# Reading a Nanobody Interface on a Glutaredoxin Domain

The target is a glutaredoxin domain-containing protein from Bacillales, and the binder is a nanobody, a single antibody domain that usually binds through three variable loops, CDR1 to CDR3.

Target sequence: MKVQMLTKDGCPKCTQLKMFLEMGLGDKYKEDIEVIHKAEKPEKYDELVALHSLQTAPVLICGDEVLMNTDPMKAEEFLRTRLGK

Starting design: DVQLQESGGGSVQAGGSLTLSCTASGLISRIEFSGWYRQAPGKERELIATISPGGLSAYKDSVQGRFIITRDNTGDNTKSTVTLQMNRLKPEDTAVYYCNTFGSSGYGNTWGQGTRVTVSS

Backbone model:
């Protein structure tokens, strides 16, 4: 299943998550994650914020499940358990 | 470029302890990530422990309470050492252990060759 990542500029935790996915996980999930950047896709971003009542960025979304605490260990667990890899 | 060197592996009986070290050297900017991974034969590499820039650690459930990650933040910008103390080792902990440390510039030699840990029953 495709995972969505909400991100935006000026967001240190967004930068940390991006670097972790690229370097810490070696782009293992690159083709599984649709990146929804606020500046590039503002309507989609705002739609997802409203749909899931999001308070922060970044977040990972898989179907109806949302990960708001994207610390590296939590992000890896979220991706591995929902994508089976 | 950053160069990583893992050390401290070896063979130990079940119930024993080992300490792994990971030294990152080279041009290192602000550290954004430090972590330990392992890869058992026939398995994929798995993340087992992390330590944040502020020193907050996190662990995979299978090692929680037995493994302790620490970071030595002494010295200059040219070296960083991350340590994994492994206690009450089990045969299922047998694997090659890898560390990964990278900084804010996106710079990183993210992997070394690993250090082998063998736990005999």

Numbering is sequential along each chain. All structures and outcomes here are computed: each effect comes from a model's assessment of a predicted interface, and no experiment has confirmed it.

In the starting model, the binder's Phe33 (CDR1) packs on the target's Phe20 and Pro72, and its Phe102 (CDR3) on Met19 and Met23. Binder Ala58 (CDR2) rests on Met73, and binder Glu32 (CDR1) on Met19. The framework contributes too: Tyr37 packs on target Gly24 and hydrogen-bonds to its backbone, Leu47 packs on Phe20, Met73 and Glu76, and Glu44 forms a salt bridge with Lys28. Binder Lys60 lies near target Arg80, a pairing of like charges.

Each trial changes the best design so far, called the reference.

## Trial 1: A58T, Y59L and F102Y

What happens when two CDR2 mutations, A58T and Y59L, join F102Y in CDR3?

Result: The predicted effect is strongly negative, and the reference stays as it is. Ala58 packs on target Met73, Tyr59 only grazes it, and Phe102 sits on Met19 and Met23. The variant has no reliably predicted placement, so its new contacts are unknown. One possible reason is that F102Y puts a polar hydroxyl on a ring that faces greasy methionines, though the three mutations are not separated.

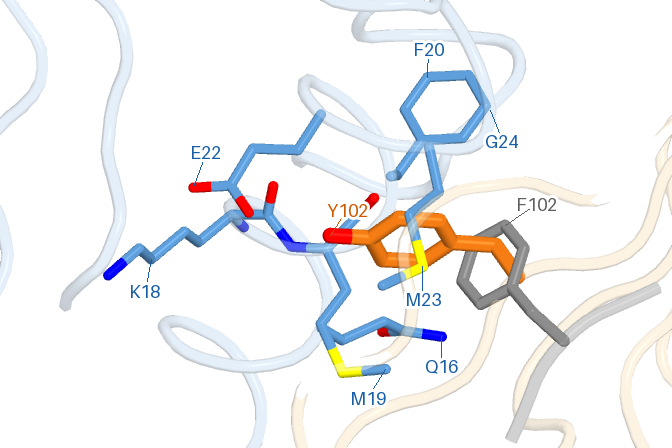
F102Y laid onto the earlier design's pose, with the old side chain gray, the new one orange and target residues including Met19, Phe20 and Met23 blue. Here and below, any dashes link polar atoms that lie close in one sampled model; a bond that most other predictions lack is treated as absent in the text.

## Trial 2: S104V and N109S

How does the interface respond to two CDR3 mutations, S104V and N109S?

Result: Computed binding goes down sharply; the reference is kept. Ser104 makes only slight contact with target Met19, and Asn109 has no steady contact at all. The model does not settle on a dependable position for the variant. So little contact was there to lose that the old interface does not explain the size of the drop.

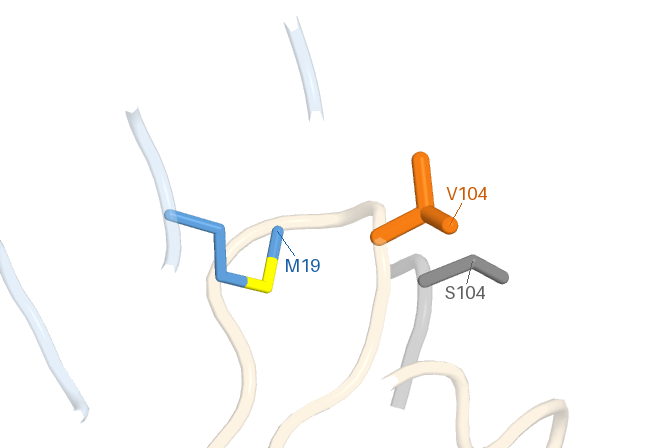
S104V, drawn with target residue Met19.

## Trial 3: E32N, F102L and G106F

What is the effect of E32N in CDR1 combined with F102L and G106F in CDR3?

Result: This set is predicted to be highly damaging, so the reference does not change. Glu32 and Phe102 both pack on target Met19, Phe102 also covers Met23, and Gly106 lightly touches both methionines. No trustworthy bound arrangement emerges for the variant. F102L gives up an aromatic ring while G106F adds one where there was no side chain, and either change could plausibly upset the packing.

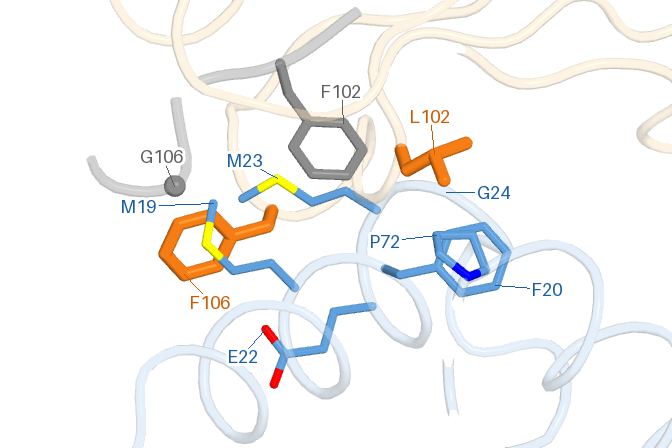
F102L and G106F laid onto the earlier design's pose, near target residues including Met19, Phe20, Met23 and Pro72.

## Trial 4: F33Y, Y59I and F102I

Can the binder accommodate F33Y in CDR1, Y59I in CDR2 and F102I in CDR3 together?

Result: The predicted effect is again strongly negative, and the reference carries on unchanged. Phe33 packs on target Phe20 and Pro72, Phe102 on Met19 and Met23, and Tyr59 brushes Met73. The variant's placement is too uncertain to read. Two of the main nonpolar aromatic contacts are altered at once, one gaining a hydroxyl and the other losing its ring, which may explain the loss.

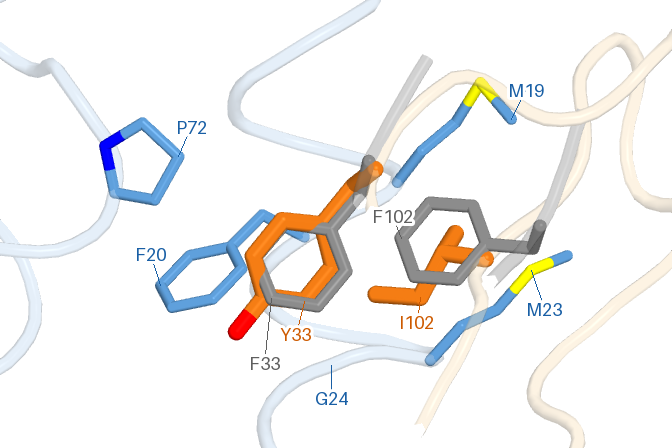
F102I and F33Y laid onto the earlier design's pose, with target residues Met19, Phe20, Met23, Gly24 and Pro72.

## Trial 5: E32D, A58S and G106P

What do three small-looking mutations do, E32D in CDR1, A58S in CDR2 and G106P in CDR3?

Result: Computed binding falls by a large margin, leaving the reference in place. Before the change, Glu32 packs on target Met19, Ala58 on Met73, and Gly106 lightly touches Met19 and Met23. Afterwards the model offers no pose worth interpreting. Proline is far more rigid than glycine, so G106P may restrict the loop, but the other two mutations could share the blame.

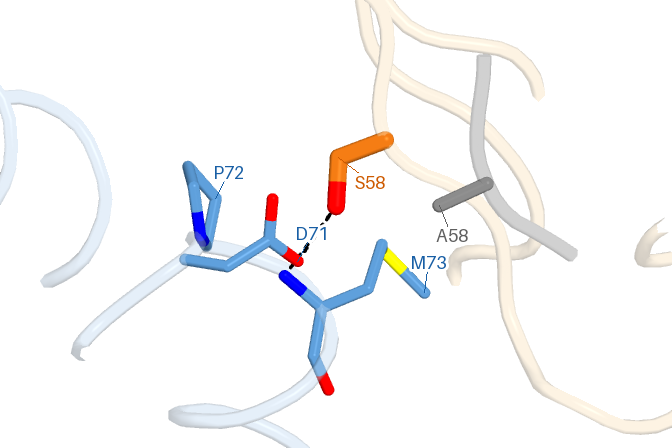
A58S, drawn with target residues Asp71, Pro72 and Met73.

## Trial 6: R30S, L56N and N109S

What is the effect of R30S in CDR1, L56N in CDR2 and N109S in CDR3?

Result: The predicted effect is positive, and this design becomes the new reference. None of the three positions has a steady target contact before or after the change, so direct contacts do not explain the gain. N109S also appears in Trial 2, alongside S104V and with the opposite outcome, which shows how much a mutation's company matters.

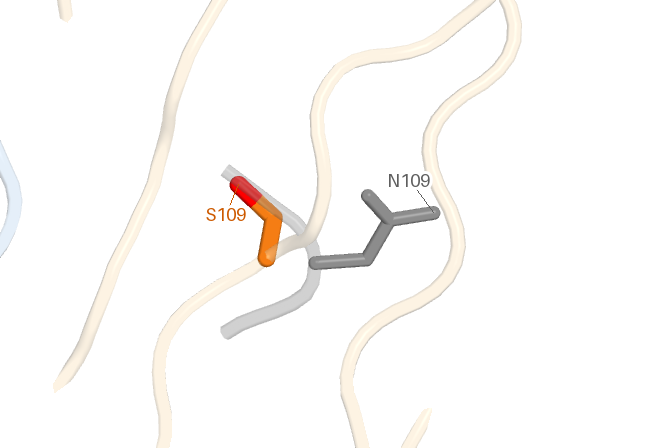
N109S, with no target residue close enough to be drawn.

## Trial 7: F102I and G103R

With the new reference, what follows from the neighboring CDR3 mutations F102I and G103R?

Result: The pair is predicted to be severely damaging, and the reference from Trial 6 stands. There, Phe102 packs on target Met19, Phe20, Met23 and Gly24, while Gly103 lightly touches Met19. The variant cannot be placed with confidence. Isoleucine is greasy but lacks the flat ring of phenylalanine, and G103R adds bulk and charge beside it; either may contribute.

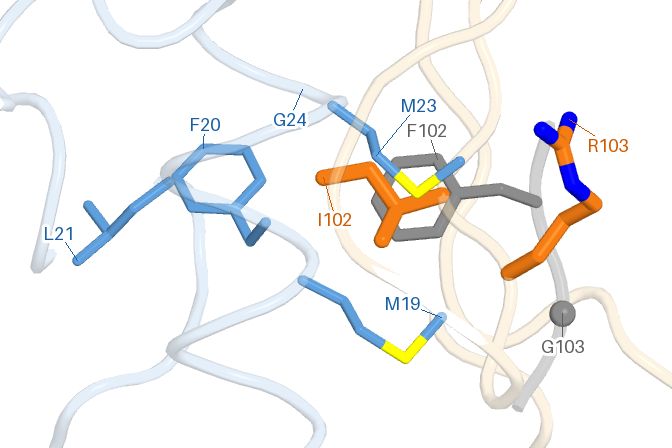
F102I and G103R laid onto the earlier design's pose, with target residues Met19, Phe20, Leu21, Met23 and Gly24.

## Trial 8: F33L and S104Y

Does the interface tolerate F33L in CDR1 together with S104Y in CDR3?

Result: Computed binding goes down steeply, so the reference is retained. Phe33 packs on target Phe20 and Pro72, and Ser104 just reaches Met19. The mutated binder has no well-defined predicted position. F33L removes an aromatic surface and S104Y replaces a small side chain with a large one, so a poorer fit at both places is plausible.

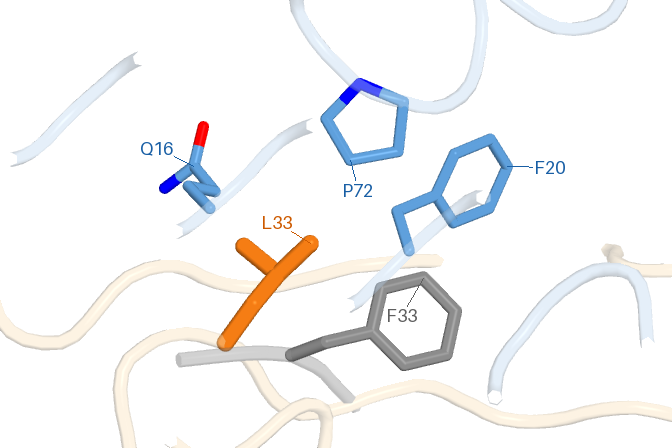
F33L, drawn with target residues Gln16, Phe20 and Pro72.

## Trial 9: F33W and Y107F

What changes when F33W in CDR1 is paired with Y107F in CDR3?

Result: The pair is predicted to be advantageous and becomes the new reference. Phe33 packed on target Phe20 and Pro72; Trp33 packs on Gln16, Asp71 and Pro72 and hydrogen-bonds to Gln16. Position 107 makes only slight contact, shifting from Met23 to Met19. Elsewhere, binder Phe102 now packs on Pro72 and Ser104 on Pro12, while hydrogen bonds from Glu32, Tyr37 and Asn100 are lost. Tryptophan's larger ring, which can also hydrogen-bond, plausibly helps, but Y107F is not tested apart from it.

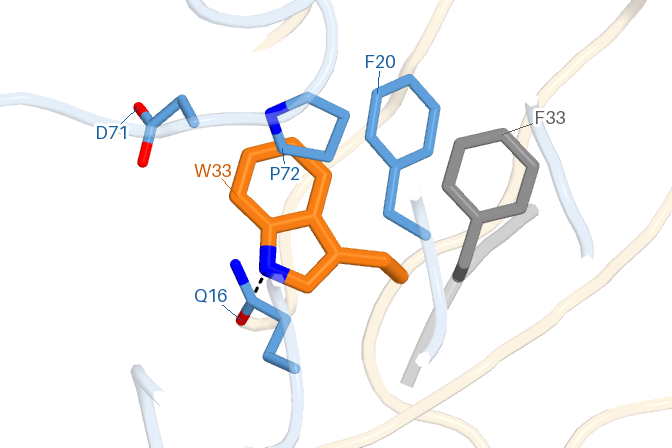
F33W, drawn with target residues Gln16, Phe20, Asp71 and Pro72.

## Trial 10: S52D, A58S and S104V

How does the new reference respond to S52D and A58S in CDR2 plus S104V in CDR3?

Result: The predicted effect is strongly negative; the Trial 9 design remains the reference. Residue 52 touches nothing steadily in either form. Ser58 keeps the packing on target Met73 and gains a hydrogen bond to Asp71, and Tyr37 regains its bond to the Gly24 backbone. Val104, however, swaps Ser104's packing on Pro12 for a light touch on Met19. That loss may matter, but the contacts do not account for so large a drop.

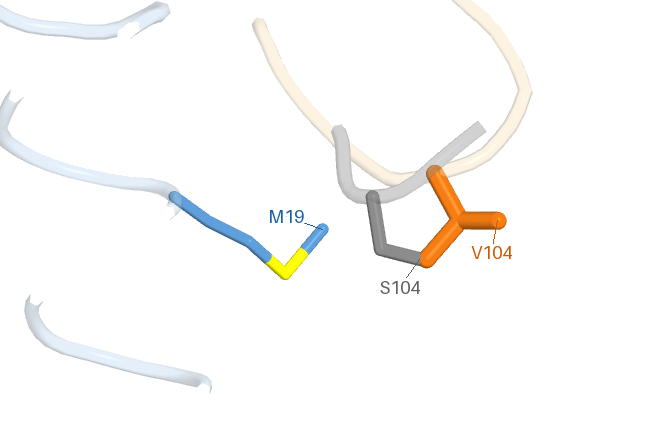
S104V, with the old binder laid onto the new pose and target residue Met19 drawn.

## Trial 11: S104V and G108K

What do S104V and G108K do together in CDR3?

Result: Computed binding drops markedly, and the reference holds. Val104 still packs on target Pro12, as Ser104 did, and Lys108 gains packing on Met19 where Gly108 had no steady contact. Phe102 trades Pro72 for Gly24. Added contact is clearly not enough here; one possible cost is setting a charged lysine against a greasy methionine.

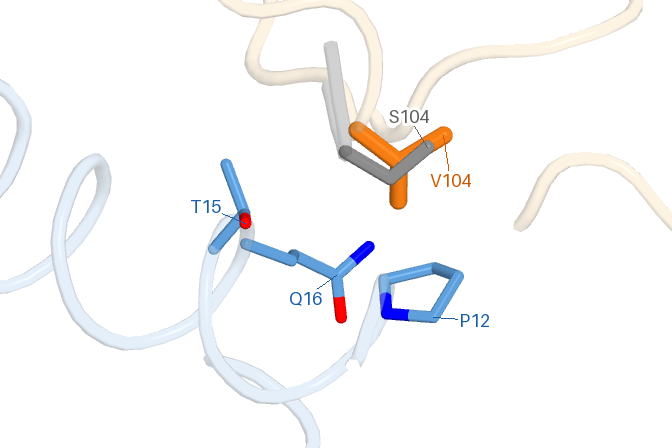
S104V, drawn with target residues Pro12, Thr15 and Gln16.

## Trial 12: S57T, A58S and S104V

Are S57T and A58S in CDR2 acceptable alongside S104V in CDR3?

Result: The combination is predicted to be very damaging, and the reference is not replaced. Yet the listed contacts barely move: residue 57 has none, Ser58 still packs on target Met73, and Val104 still packs on Pro12. The contacts therefore do not explain the result, and no single mutation can be blamed.

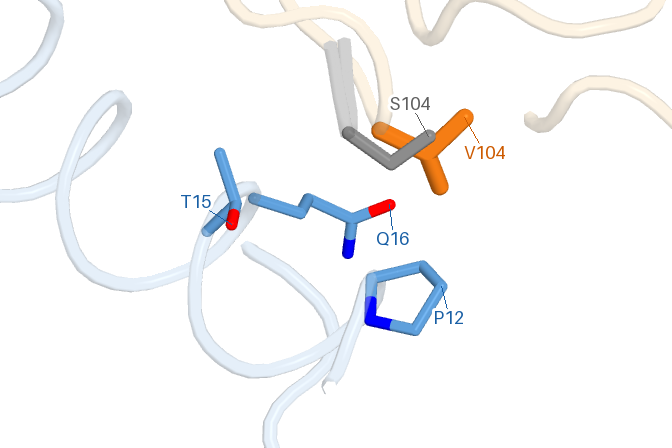
S104V, drawn with target residues Pro12, Thr15 and Gln16.

## Trial 13: A58S, S104V and G108K

What if A58S in CDR2 is combined with S104V and G108K in CDR3?

Result: The predicted effect is negative and large, so the reference persists. The whole binding pose shifts. Ser58 gains a hydrogen bond to target Asp71, Val104 moves from Pro12 to Thr15, and Lys108 packs on Met23. But Trp33 loses its hydrogen bond to Gln16 and its packing on Asp71, and binder Asp61 comes near target Glu77. Weaker tryptophan contacts and the repulsion of like charges are plausible reasons.

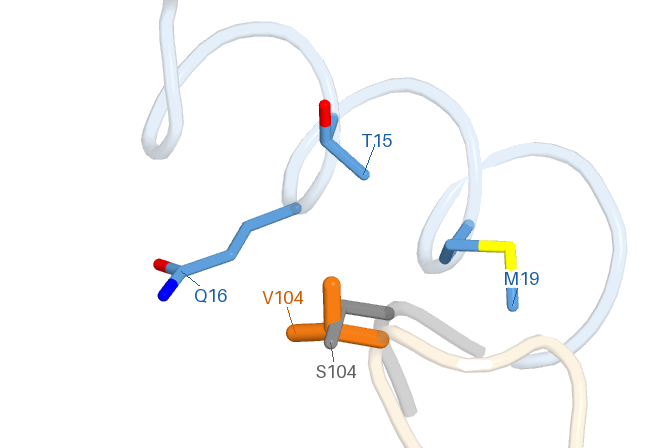
S104V, with the old binder laid onto the new pose and target residues Thr15, Gln16 and Met19 drawn.

## Trial 14: S104I and G108R

Do the larger CDR3 side chains of S104I and G108R suit this surface?

Result: Computed binding goes down by a wide margin, and the reference is unaltered. Ile104 packs on target Gln16 instead of Pro12, Arg108 newly packs on Met23, and Tyr37 regains its hydrogen bond to the Gly24 backbone. Replacing a small polar serine with a bulkier greasy side chain may be unfavorable, but the two mutations are not separated.

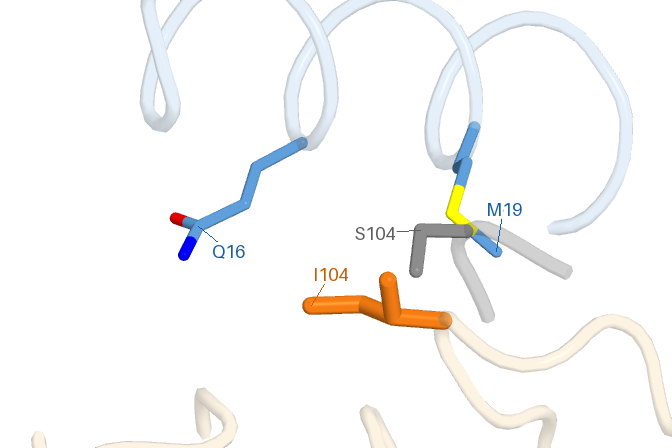
S104I, with the old binder laid onto the new pose and target residues Gln16 and Met19 drawn.

## Trial 15: S29R, A58S and S104V

What is the combined effect of S29R in CDR1, A58S in CDR2 and S104V in CDR3?

Result: These mutations are predicted to be strongly damaging, and the reference goes forward as before. Residue 29 has no steady contact in either form, and Ser58 still packs on target Met73. Val104 gives up Pro12 and only skims Thr15 and Gln16. That lost packing may contribute, though it is a small change beside a large drop.

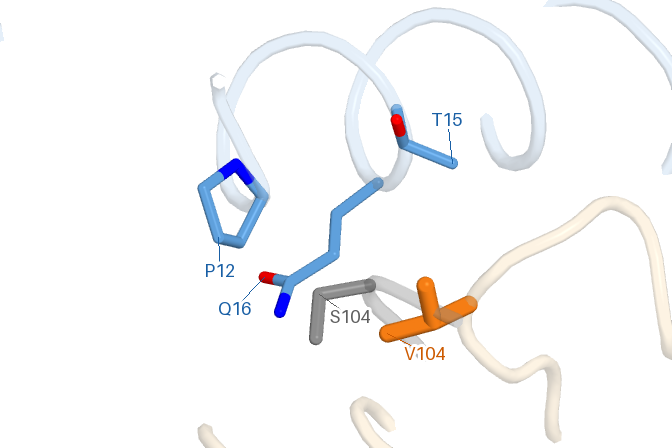
S104V, drawn with target residues Pro12, Thr15 and Gln16.

## Trial 16: G103E and S104V

How do the adjacent CDR3 mutations G103E and S104V fare?

Result: The predicted effect is sharply negative, with the reference unchanged. Gly103 lightly touches target Thr15, Gln16 and Met19, and Ser104 packs on Pro12. The variant's bound position is left unresolved. G103E places a charged side chain where there was none, next to uncharged residues, which is a plausible source of trouble.

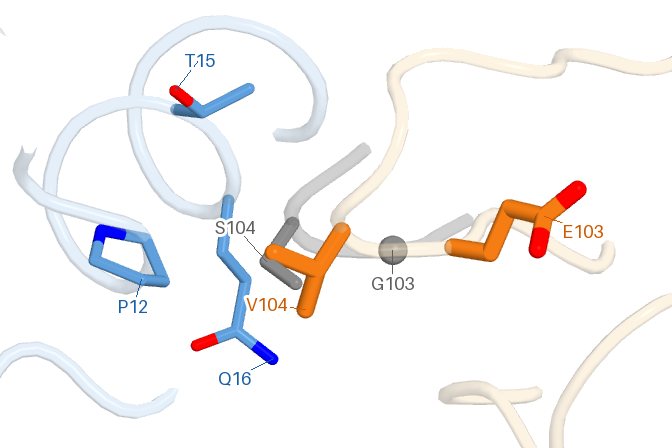
S104V and G103E, drawn with target residues Pro12, Thr15 and Gln16.

## Trial 17: F102Y, S105L and S109G

What results from three CDR3 mutations, F102Y, S105L and S109G?

Result: Computed binding goes down heavily, and the reference is again kept. Phe102 packs on target Phe20 and Pro72, while Ser105 and Ser109 only lightly touch Thr15 and Met23. No credible placement is predicted for the variant. The added hydroxyl of Tyr102 may suit this nonpolar pocket poorly, but its two companions cannot be ruled out.

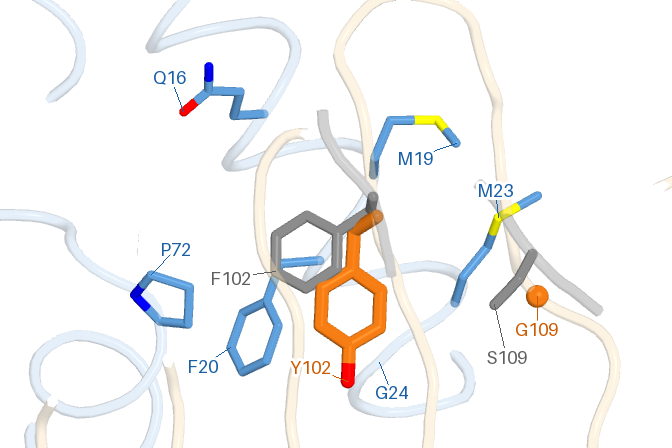
F102Y and S109G, drawn with target residues including Met19, Phe20, Met23 and Pro72.

## The best design and what this target wants

The best design is the one from Trial 9, carrying R30S, F33W, L56N, Y107F and N109S. Its predicted gain over the start is large, and its modelled interface is moderately confident.

Final design: DVQLQESGGGSVQAGGSLTLSCTASGLISSIEWSGWYRQAPGKERELIATISPGGNSAYKDSVQGRFIITRDNTGDNTKSTVTLQMNRLKPEDTAVYYCNTFGSSGFGSTWGQGTRVTVSS

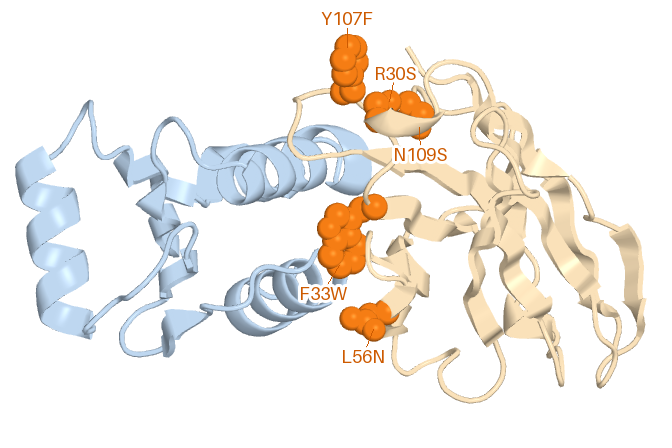
The whole final complex, with the target pale blue, the binder pale orange and the side chains that differ from the start shown as orange spheres.

The predictions favor a broad aromatic side chain at position 33, facing target Gln16, Asp71 and Pro72. Tryptophan appears in a gain, while tyrosine and leucine appear only in losses, always with other mutations. Position 102 seems to want phenylalanine against Phe20 and Pro72: tyrosine, leucine and isoleucine all sit in failing sets.

Position 104 is best left as a small, polar serine near Pro12, since valine, isoleucine and tyrosine accompany large drops, though none was tried alone. Alanine at 58 suits Met73; serine can keep that contact, yet every set containing it or threonine does worse. Glycines 103, 106 and 108 are safest unchanged, because each replacement, whether charged, bulky or rigid, belongs to a losing set.

In the framework, Tyr37 on Gly24, Leu47 on Phe20 and Met73, and the salt bridge from Glu44 to Lys28 carry much of the remaining contact and were never varied, so keeping them is the cautious choice. Lys60 near Arg80 is a possible weak point, also untested. Above all, the predictions warn against judging by contacts alone: several variants gain contacts and still lose computed binding.